Mutating a minibinder against a Gallionella DUF3876 protein

The binder covers a set of strands and their adjoining loops on a DUF3876 domain-containing protein from Gallionella sp. The strands display valine, isoleucine and alanine side chains, while the loops are rich in lysine and arginine. All structures here are predictions, and every outcome is computed from them rather than measured.

Target sequence, possibly one domain of the protein: MVLMSFSSSANAETPMVNKHLVRLLGKWESPQGAVIFNANRTCVYKGKKYICAIADGAIQIKKRKVVIVFPYRFQNGQLIISDRNISTAYTRVSYPH

Starting binder, a helical chain of 92 residues: SLEAVRREARRRIAEAKSLSEEEKELFRGTLDTLFRMAERDPAAGRRVLRENPDLYEDEPFAKILDLAAKPFGVLFDLARGYAVKEEERRRQ

A model of the two together, with the target as the first chain:
């Protein structure tokens, strides 16, 4: 009976469980400033720390009583984040430790 | 229509006395973004709300998003309408 040792090592949670957050972890910079995404679901955006969550194509941060949604995509190795009607291209500067 | 729902949601934001003017502007921006995402890909709109529902629990945000769910069906079918449907199923 091979109920599945689940070989949890093989492909269970490690590579793909939170691919959206994993791809964003670390520090990114643009001429307009930096953004940092941390594994503990916090981010630094425009110099201030927020609780954040990542969904497919959307960065969500909580500011006071309101959640702000920032669409994002990757293009030519850059992270493009849309803040209202302005899109900013960020280049990765460092990875998480 | 989608425009009618968007207009009503914006009206309710304007009338929300519990929000500052800055918060109302942020909320209108969020609403616009969610509508655009849901129009292009309804599954993406559902994922944004469903995957992180604890972010959207504060009033009046929650009630206005409940309003917006009807035309798309997908914005709130898990977070808000789910409890109603569970209650309905248990009753039957």
């Amino acid at each position: 009976m091979v109920l599945m040792s689940f070989s949890s090592s093989a492909n269970a949670e490690t590579p793909m469980v939170n691919k959206h957050l994993v791809r964003l972890l670390g520090k990114w910079e643009s001429p307009q400033g930096a953004v940092i995404f941390n594994a503990n679901r916090t981010c630094v955006y425009k110099g201030k720390k927020y609780i954040c969550a990542i969904a497919d194509g959307a960065i969500q941060i909580k500011k006071r009583k309101v959640v702000i949604v920032f669409p994002y995509r990757f293009q030519n190795g850059q992270l493009i984040i849309s803040d209202r009607n302005i899109s900013t291209a960020y280049t990765r500067v460092s990875y998480p430790h | 229509s989608l425009e009618a729902v968007r207009r009503e949601a914006r009206r309710r934001i304007a009338e929300a006395k519990s929000l500052s003017e800055e918060e109302k502007e942020l909320f209108r921006g969020t609403l616009d973004t969610l509508f655009r995402m849901a129009e292009r890909d309804p599954a993406a709109g559902r994922r944004v709300l469903r995957e992180n529902p604890d972010l959207y629990e504060d009033e009046p945000f929650a009630k206005i998003l409940d309003l917006a769910a009807k035309p798309f069906g997908v914005l709130f079918d898990l977070a808000r309408g789910y409890a109603v449907k569970e209650e309905e199923r248990r009753r039957q």

Each mutant is made from the best design so far, the baseline, and compared with it. Mutations always refer to the binder.

What happens when L26R, T33L and L55G are made together? The mutant scores far below the baseline, with no reliable binding mode. The original Leu26 rests on target Ile68, Thr33 on target Val69 and Pro71, and Leu55 on target Gln60 and Val67. Arginine may be repelled by the basic loops and glycine gives up packing, but neither is tested alone.

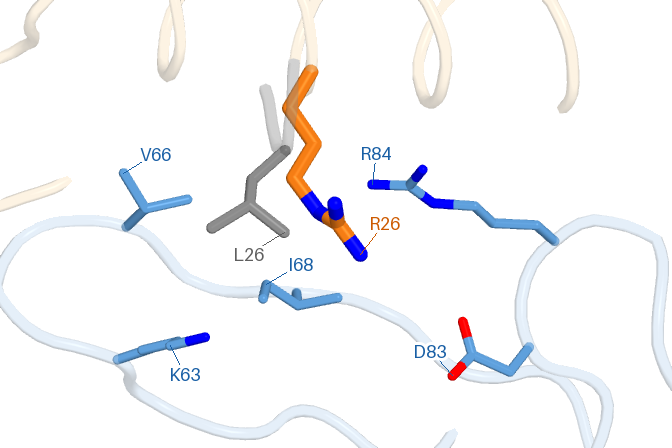
L26R near target Lys63, Val66, Ile68 and Arg84, with the old side chain gray, the new one orange and target residues blue. Each close-up shows one of several predicted models, with close polar atoms joined by dashes; the discussion ignores those that don't recur across predictions.

How does T33Y fare? It is predicted to weaken binding greatly, leaving the binder's placement uncertain. Thr33, in helix 2, fits against target Val69 and Pro71, where an aromatic ring probably lacks room.

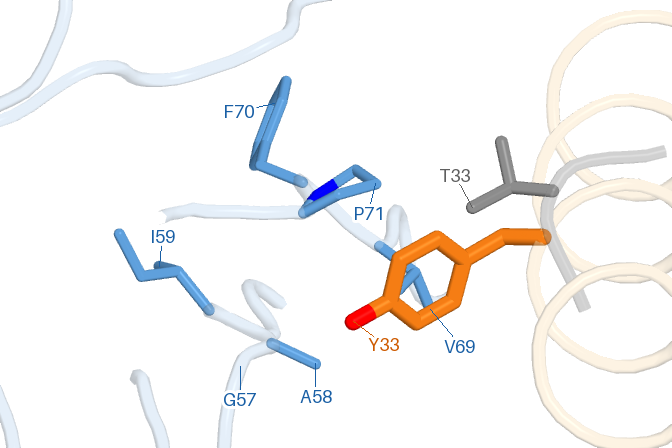
T33Y, overlaid on the earlier pose, near target Val69 and Pro71.

What do L55F and E88Y do? Predicted binding is essentially unchanged, so the baseline stays. In helix 4, Phe55 keeps leucine's contacts with target Gln60 and Val67 and adds target Ile51, Cys52, Ala53, Ile61 and Lys62, without evident benefit. Position 88 has no lasting contact either way.

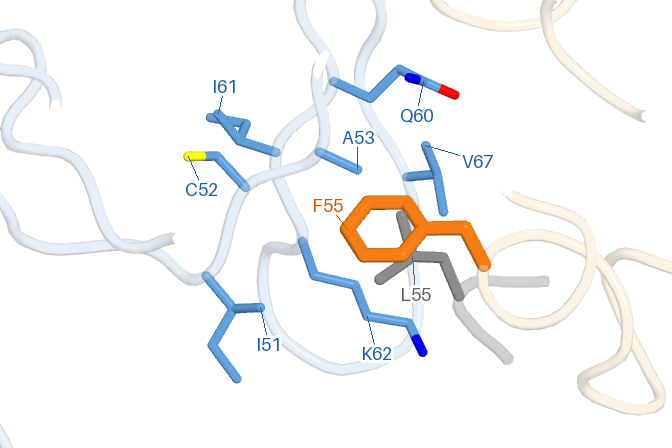
L55F among target Ile51, Ala53, Gln60, Lys62 and Val67.

What is the effect of L34F? It is computed to be highly unfavorable, and no dependable complex emerges. Leu34 only grazes target Val69, so its contacts explain little. The larger ring might disturb the packing of helix 2.

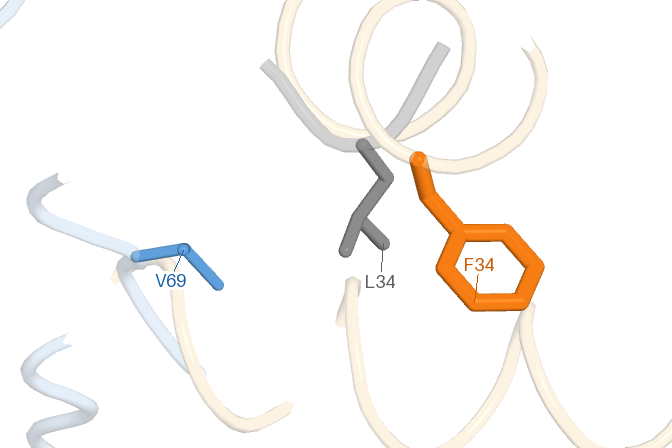
L34F, overlaid on the earlier pose, beside target Val69.

How do E51D, Y56E and D58E compare with the baseline? They score far below it, without a trustworthy pose. Binder Glu51 only skims the surface, but Tyr56 hydrogen-bonds to target Gln60 and covers target Val67, and Asp58 forms a salt bridge with target Lys62. Trading the tyrosine ring for a charge is a plausible cause, though not an isolated one.

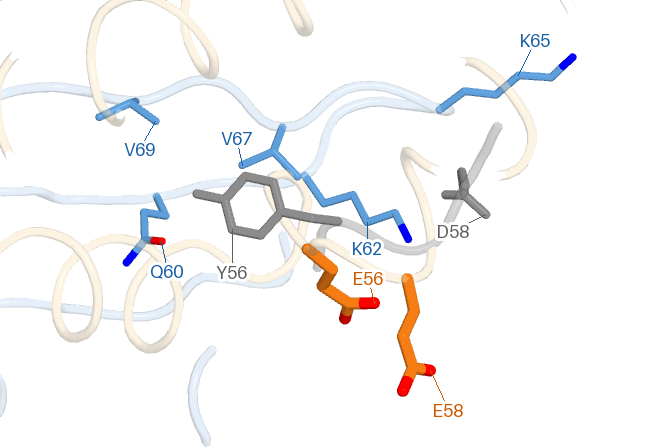
Y56E and D58E, overlaid on the earlier pose, near target Gln60, Lys62 and Val67.

What follows from T30D with N52S? The pair is expected to reduce affinity sharply, and the docking becomes uncertain. Thr30 hydrogen-bonds to the backbone of target Val67, while Asn52 bonds to target Arg41 and touches target Ala53. Aspartate lacks threonine's hydroxyl donor and serine has less reach, so either could contribute.

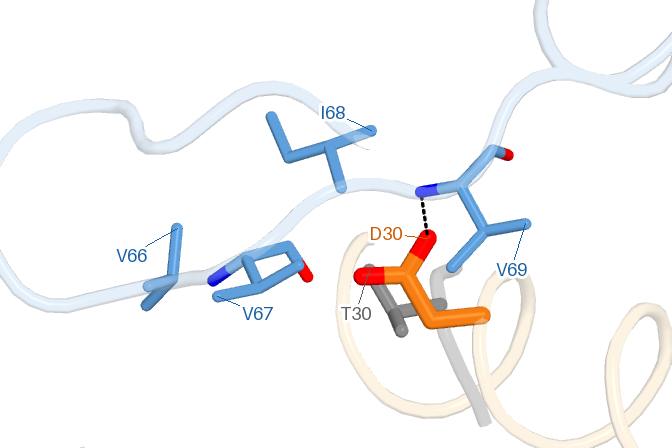
T30D beside target Val66, Val67, Ile68 and Val69.

What about E22R and F27M, both in helix 2? The predicted effect is positive, and this mutant becomes the baseline. The local contacts do not explain it: Arg22 gives up salt bridges to target Lys63 and Arg64 and sits near the like charge of Lys63, while Met27 brushes target Val66 as phenylalanine does. Elsewhere, binder Leu55 gains a backbone hydrogen bond to target Lys62, and Leu26 loses contact with target Ile68.

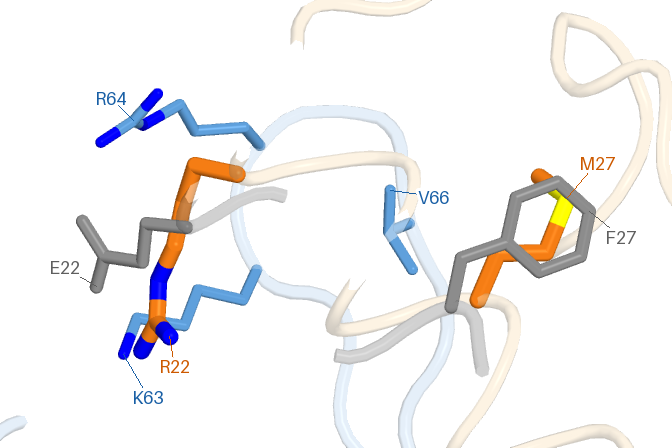
E22R and F27M near target Lys63, Arg64 and Val66.

Where do E23M and T33V leave the design? It falls far below the baseline in score, with no convincing pose. Glu23 lies against target Lys65 and Val66, and Thr33 against target Val69 and Pro71. Valine is about threonine's size, so bulk is an unlikely cause; the missing hydroxyl or the lost acid could matter.

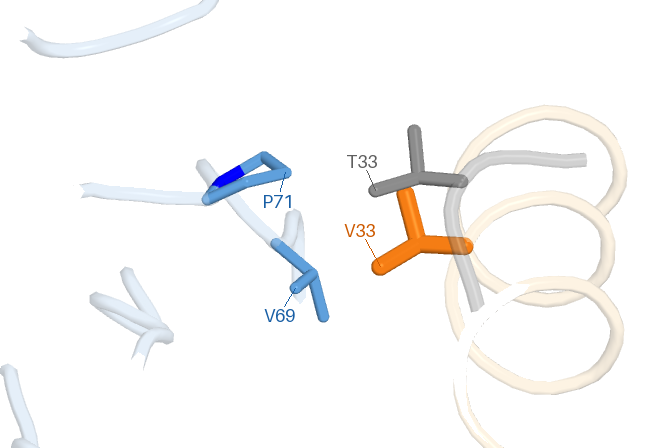
T33V, overlaid on the earlier pose, near target Val69 and Pro71.

What comes of L26D, D54E and R91T? They are predicted to strengthen binding, and all three are carried forward. Asp26 keeps leucine's contact with target Val66, reaches target Ile68 and forms a salt bridge with target Lys63, although binder Leu34 slips off target Val69. Positions 54 and 91 make no persistent contact, so an acid meeting the basic loop is the likeliest, though unproven, explanation.

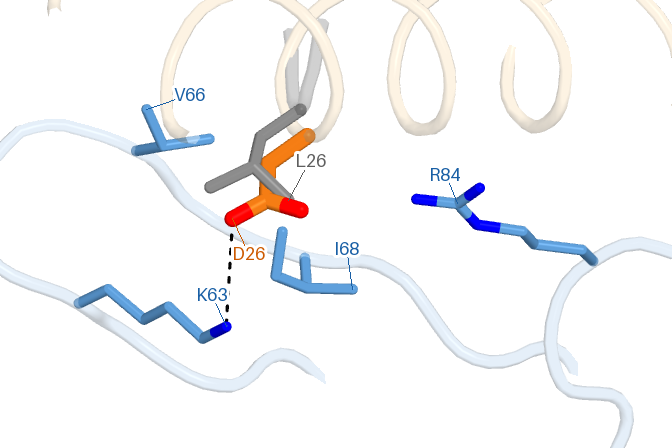
L26D near target Lys63, Val66, Ile68 and Arg84.

How does L55F behave alongside T91R? The mutant scores about level with the baseline and is not kept. Phe55 spreads onto target Ile51, Cys52 and Ile61, but leucine's backbone hydrogen bond to target Lys62 gives way to packing. Binder Glu54 gains a salt bridge to target Arg41, and Arg91 makes no steady contact. The gains and losses may cancel.

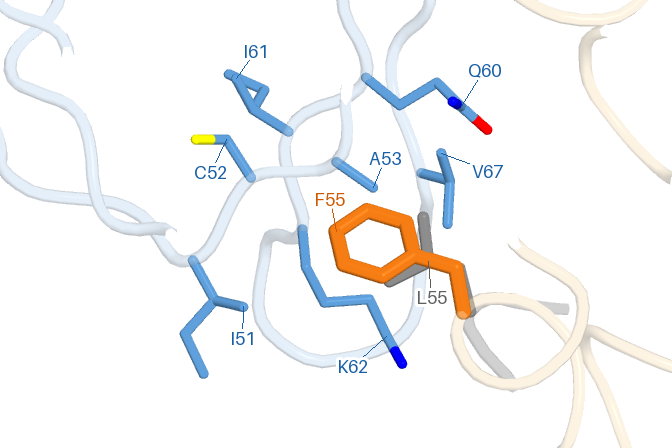
L55F beside target Ile51, Cys52, Ile61 and Lys62.

What do M27F and R47V bring? The predicted effect is strongly negative, and the binder finds no well-defined position. Met27 now packs against target Val66, and Arg47, in helix 3, pairs with target Asp56. Valine cannot make that salt bridge, and phenylalanine, though present in the starting design, may fit this baseline less well.

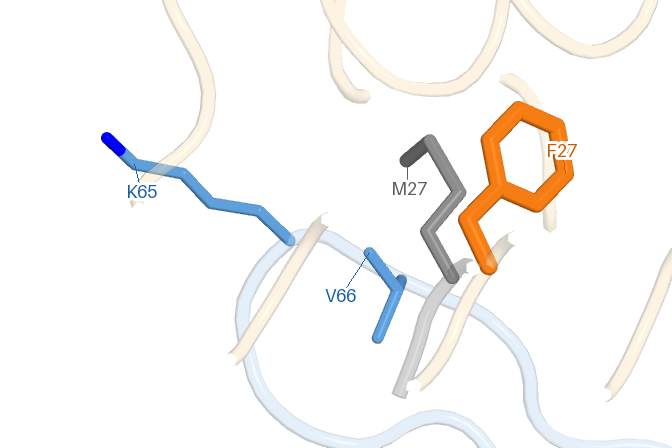
M27F near target Lys65 and Val66.

What does N52R do on its own? It is expected to enhance affinity and joins the baseline. In this loop, Asn52 touches only target Ala53. Arg52 keeps that contact, lies along target Arg41 and hydrogen-bonds to the backbone of target Cys52, which apparently outweighs the like charges. Binder Val48 gains a backbone hydrogen bond to target Gln60, and binder Glu51 trades contacts with target Ala55 and Asp56 for a bond to target Asn18.

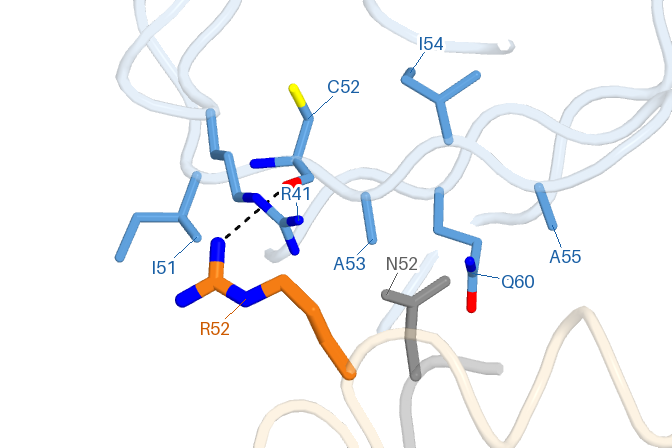
N52R near target Arg41, Cys52 and Ala53.

What is the result of R47V with E88Y? The combination is computed to be unfavorable. Arginine and valine at 47 both make only glancing contact with target Ala55 and Asp56, and position 88 has no steady partner. Binder Arg22 comes close to target Lys63, but the contacts offer no clear explanation.

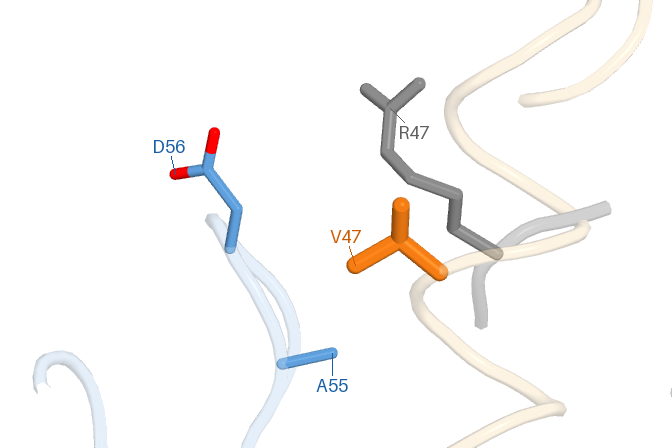
R47V beside target Ala55 and Asp56.

How do S18D, V48I and L55Y fare? Together they are predicted to weaken binding substantially. Asp18 gains a backbone hydrogen bond to target Lys65, but Ile48 loses valine's hold on target Gln60, and Tyr55 swaps the backbone bond to target Lys62 for packing on target Ala53, Lys62 and Val67. Binder Arg52 and Asp58 also lose their links to target Cys52 and Lys62, respectively. The larger side chains may displace this part of the binder.

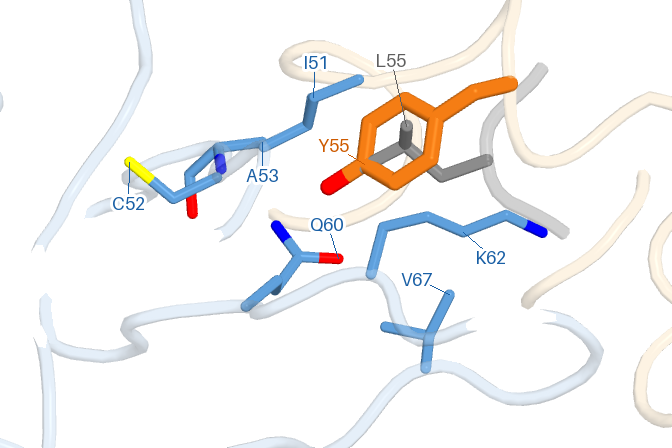
L55Y near target Ala53, Gln60, Lys62 and Val67.

What happens with V48E and F61M? This mutant scores well below the baseline, a large drop. Glu48 touches target Ala55 but loses valine's contacts with target Ala58 and Gln60, including the backbone bond. Met61, in helix 5, covers target Val66 and Val67 just as phenylalanine does, so position 48 is the likelier cause.

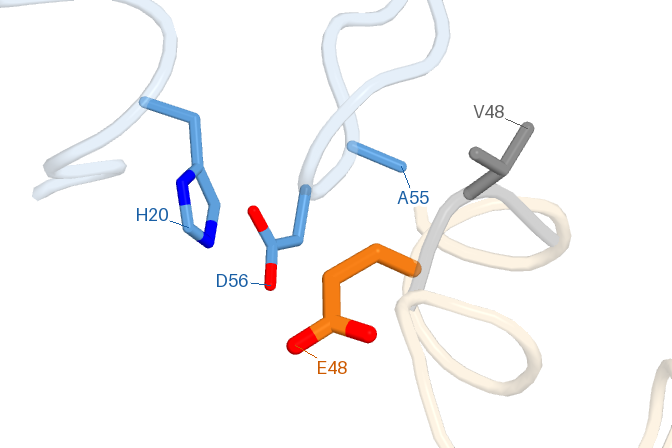
V48E near target Ala55 and Asp56, with the old binder overlaid on the new pose.

What is the combined effect of M37R, R47K and F61M? They are expected to reduce affinity greatly, and no credible complex is modelled. In the baseline, Met37 sits on target Ala58, Arg47 hardly meets the target, and Phe61 covers target Val66 and Val67. A charge against nonpolar Ala58 may be costly, but the three effects cannot be separated.

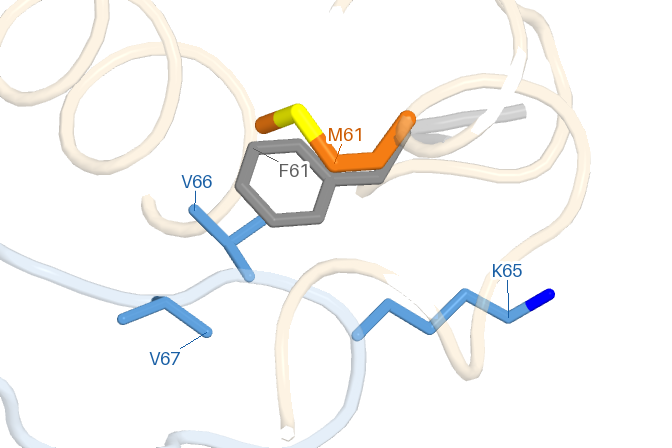
F61M, overlaid on the earlier pose, near target Lys65, Val66 and Val67.

What does L55F do alone on this baseline? It is computed to be very unfavorable. The ring packs on target Ile51, Cys52, Ala53, Lys62 and Val67, but its backbone bond to Lys62 is gone. Binder Val48 also lets go of target Gln60, and binder Glu51 of target Asn18. Both earlier mutants containing L55F score about level with their baselines, so the ring may conflict specifically with the arrangement that accompanies Arg52.

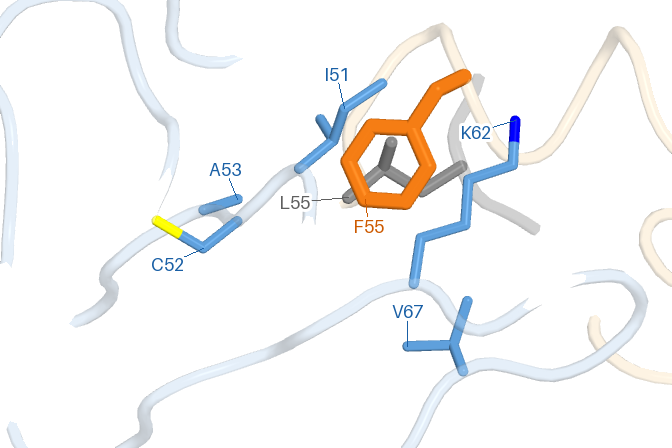
L55F among target Ile51, Cys52, Ala53, Lys62 and Val67.

The best design overall carries E22R, L26D, F27M, N52R, D54E and R91T. It scores far above the starting binder, and its interface is predicted with confidence.

Final sequence: SLEAVRREARRRIAEAKSLSEREKEDMRGTLDTLFRMAERDPAAGRRVLRERPELYEDEPFAKILDLAAKPFGVLFDLARGYAVKEEERRTQ

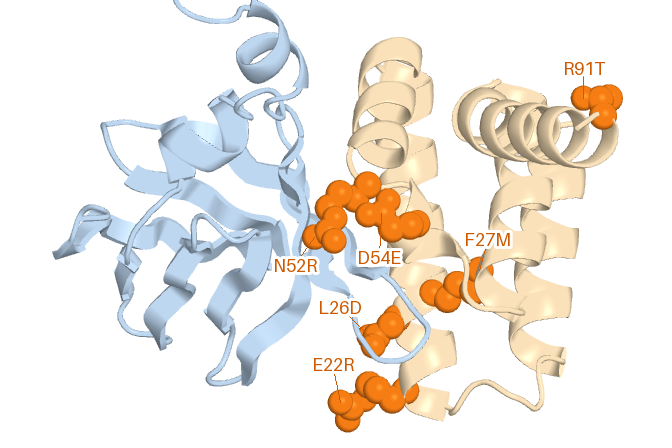
The final complex, with the target pale blue, the binder pale orange and side chains that differ from the start as orange spheres.

For this target, the predictions favor acids facing the basic residues: binder Glu23 with target Arg64, Asp26 with target Lys63 and Arg84, and Asp58 with target Lys62. The nonpolar strand surface is covered by binder Met27 and Phe61 at target Val66, Tyr56 and Phe61 at target Val67, and Met37 at target Ala58, though these are tested only in combinations.

Hydrogen bonds complete the modelled interface. Binder Thr30 and the long Arg52 reach the backbone of target Val67 and Cys52, respectively, while Tyr56 bonds to target Gln60. Compact, nonpolar Val48 and Leu55 make backbone bonds to target Gln60 and Lys62.

The predictions favor keeping threonine at binder position 33 and avoiding aromatic rings at 33, 34 and, once Arg52 is present, 55. Less firmly, they argue against new charges at 30, 37, 48 and 56. Extra packing is not expected to help when it costs the hydrogen bonds around it.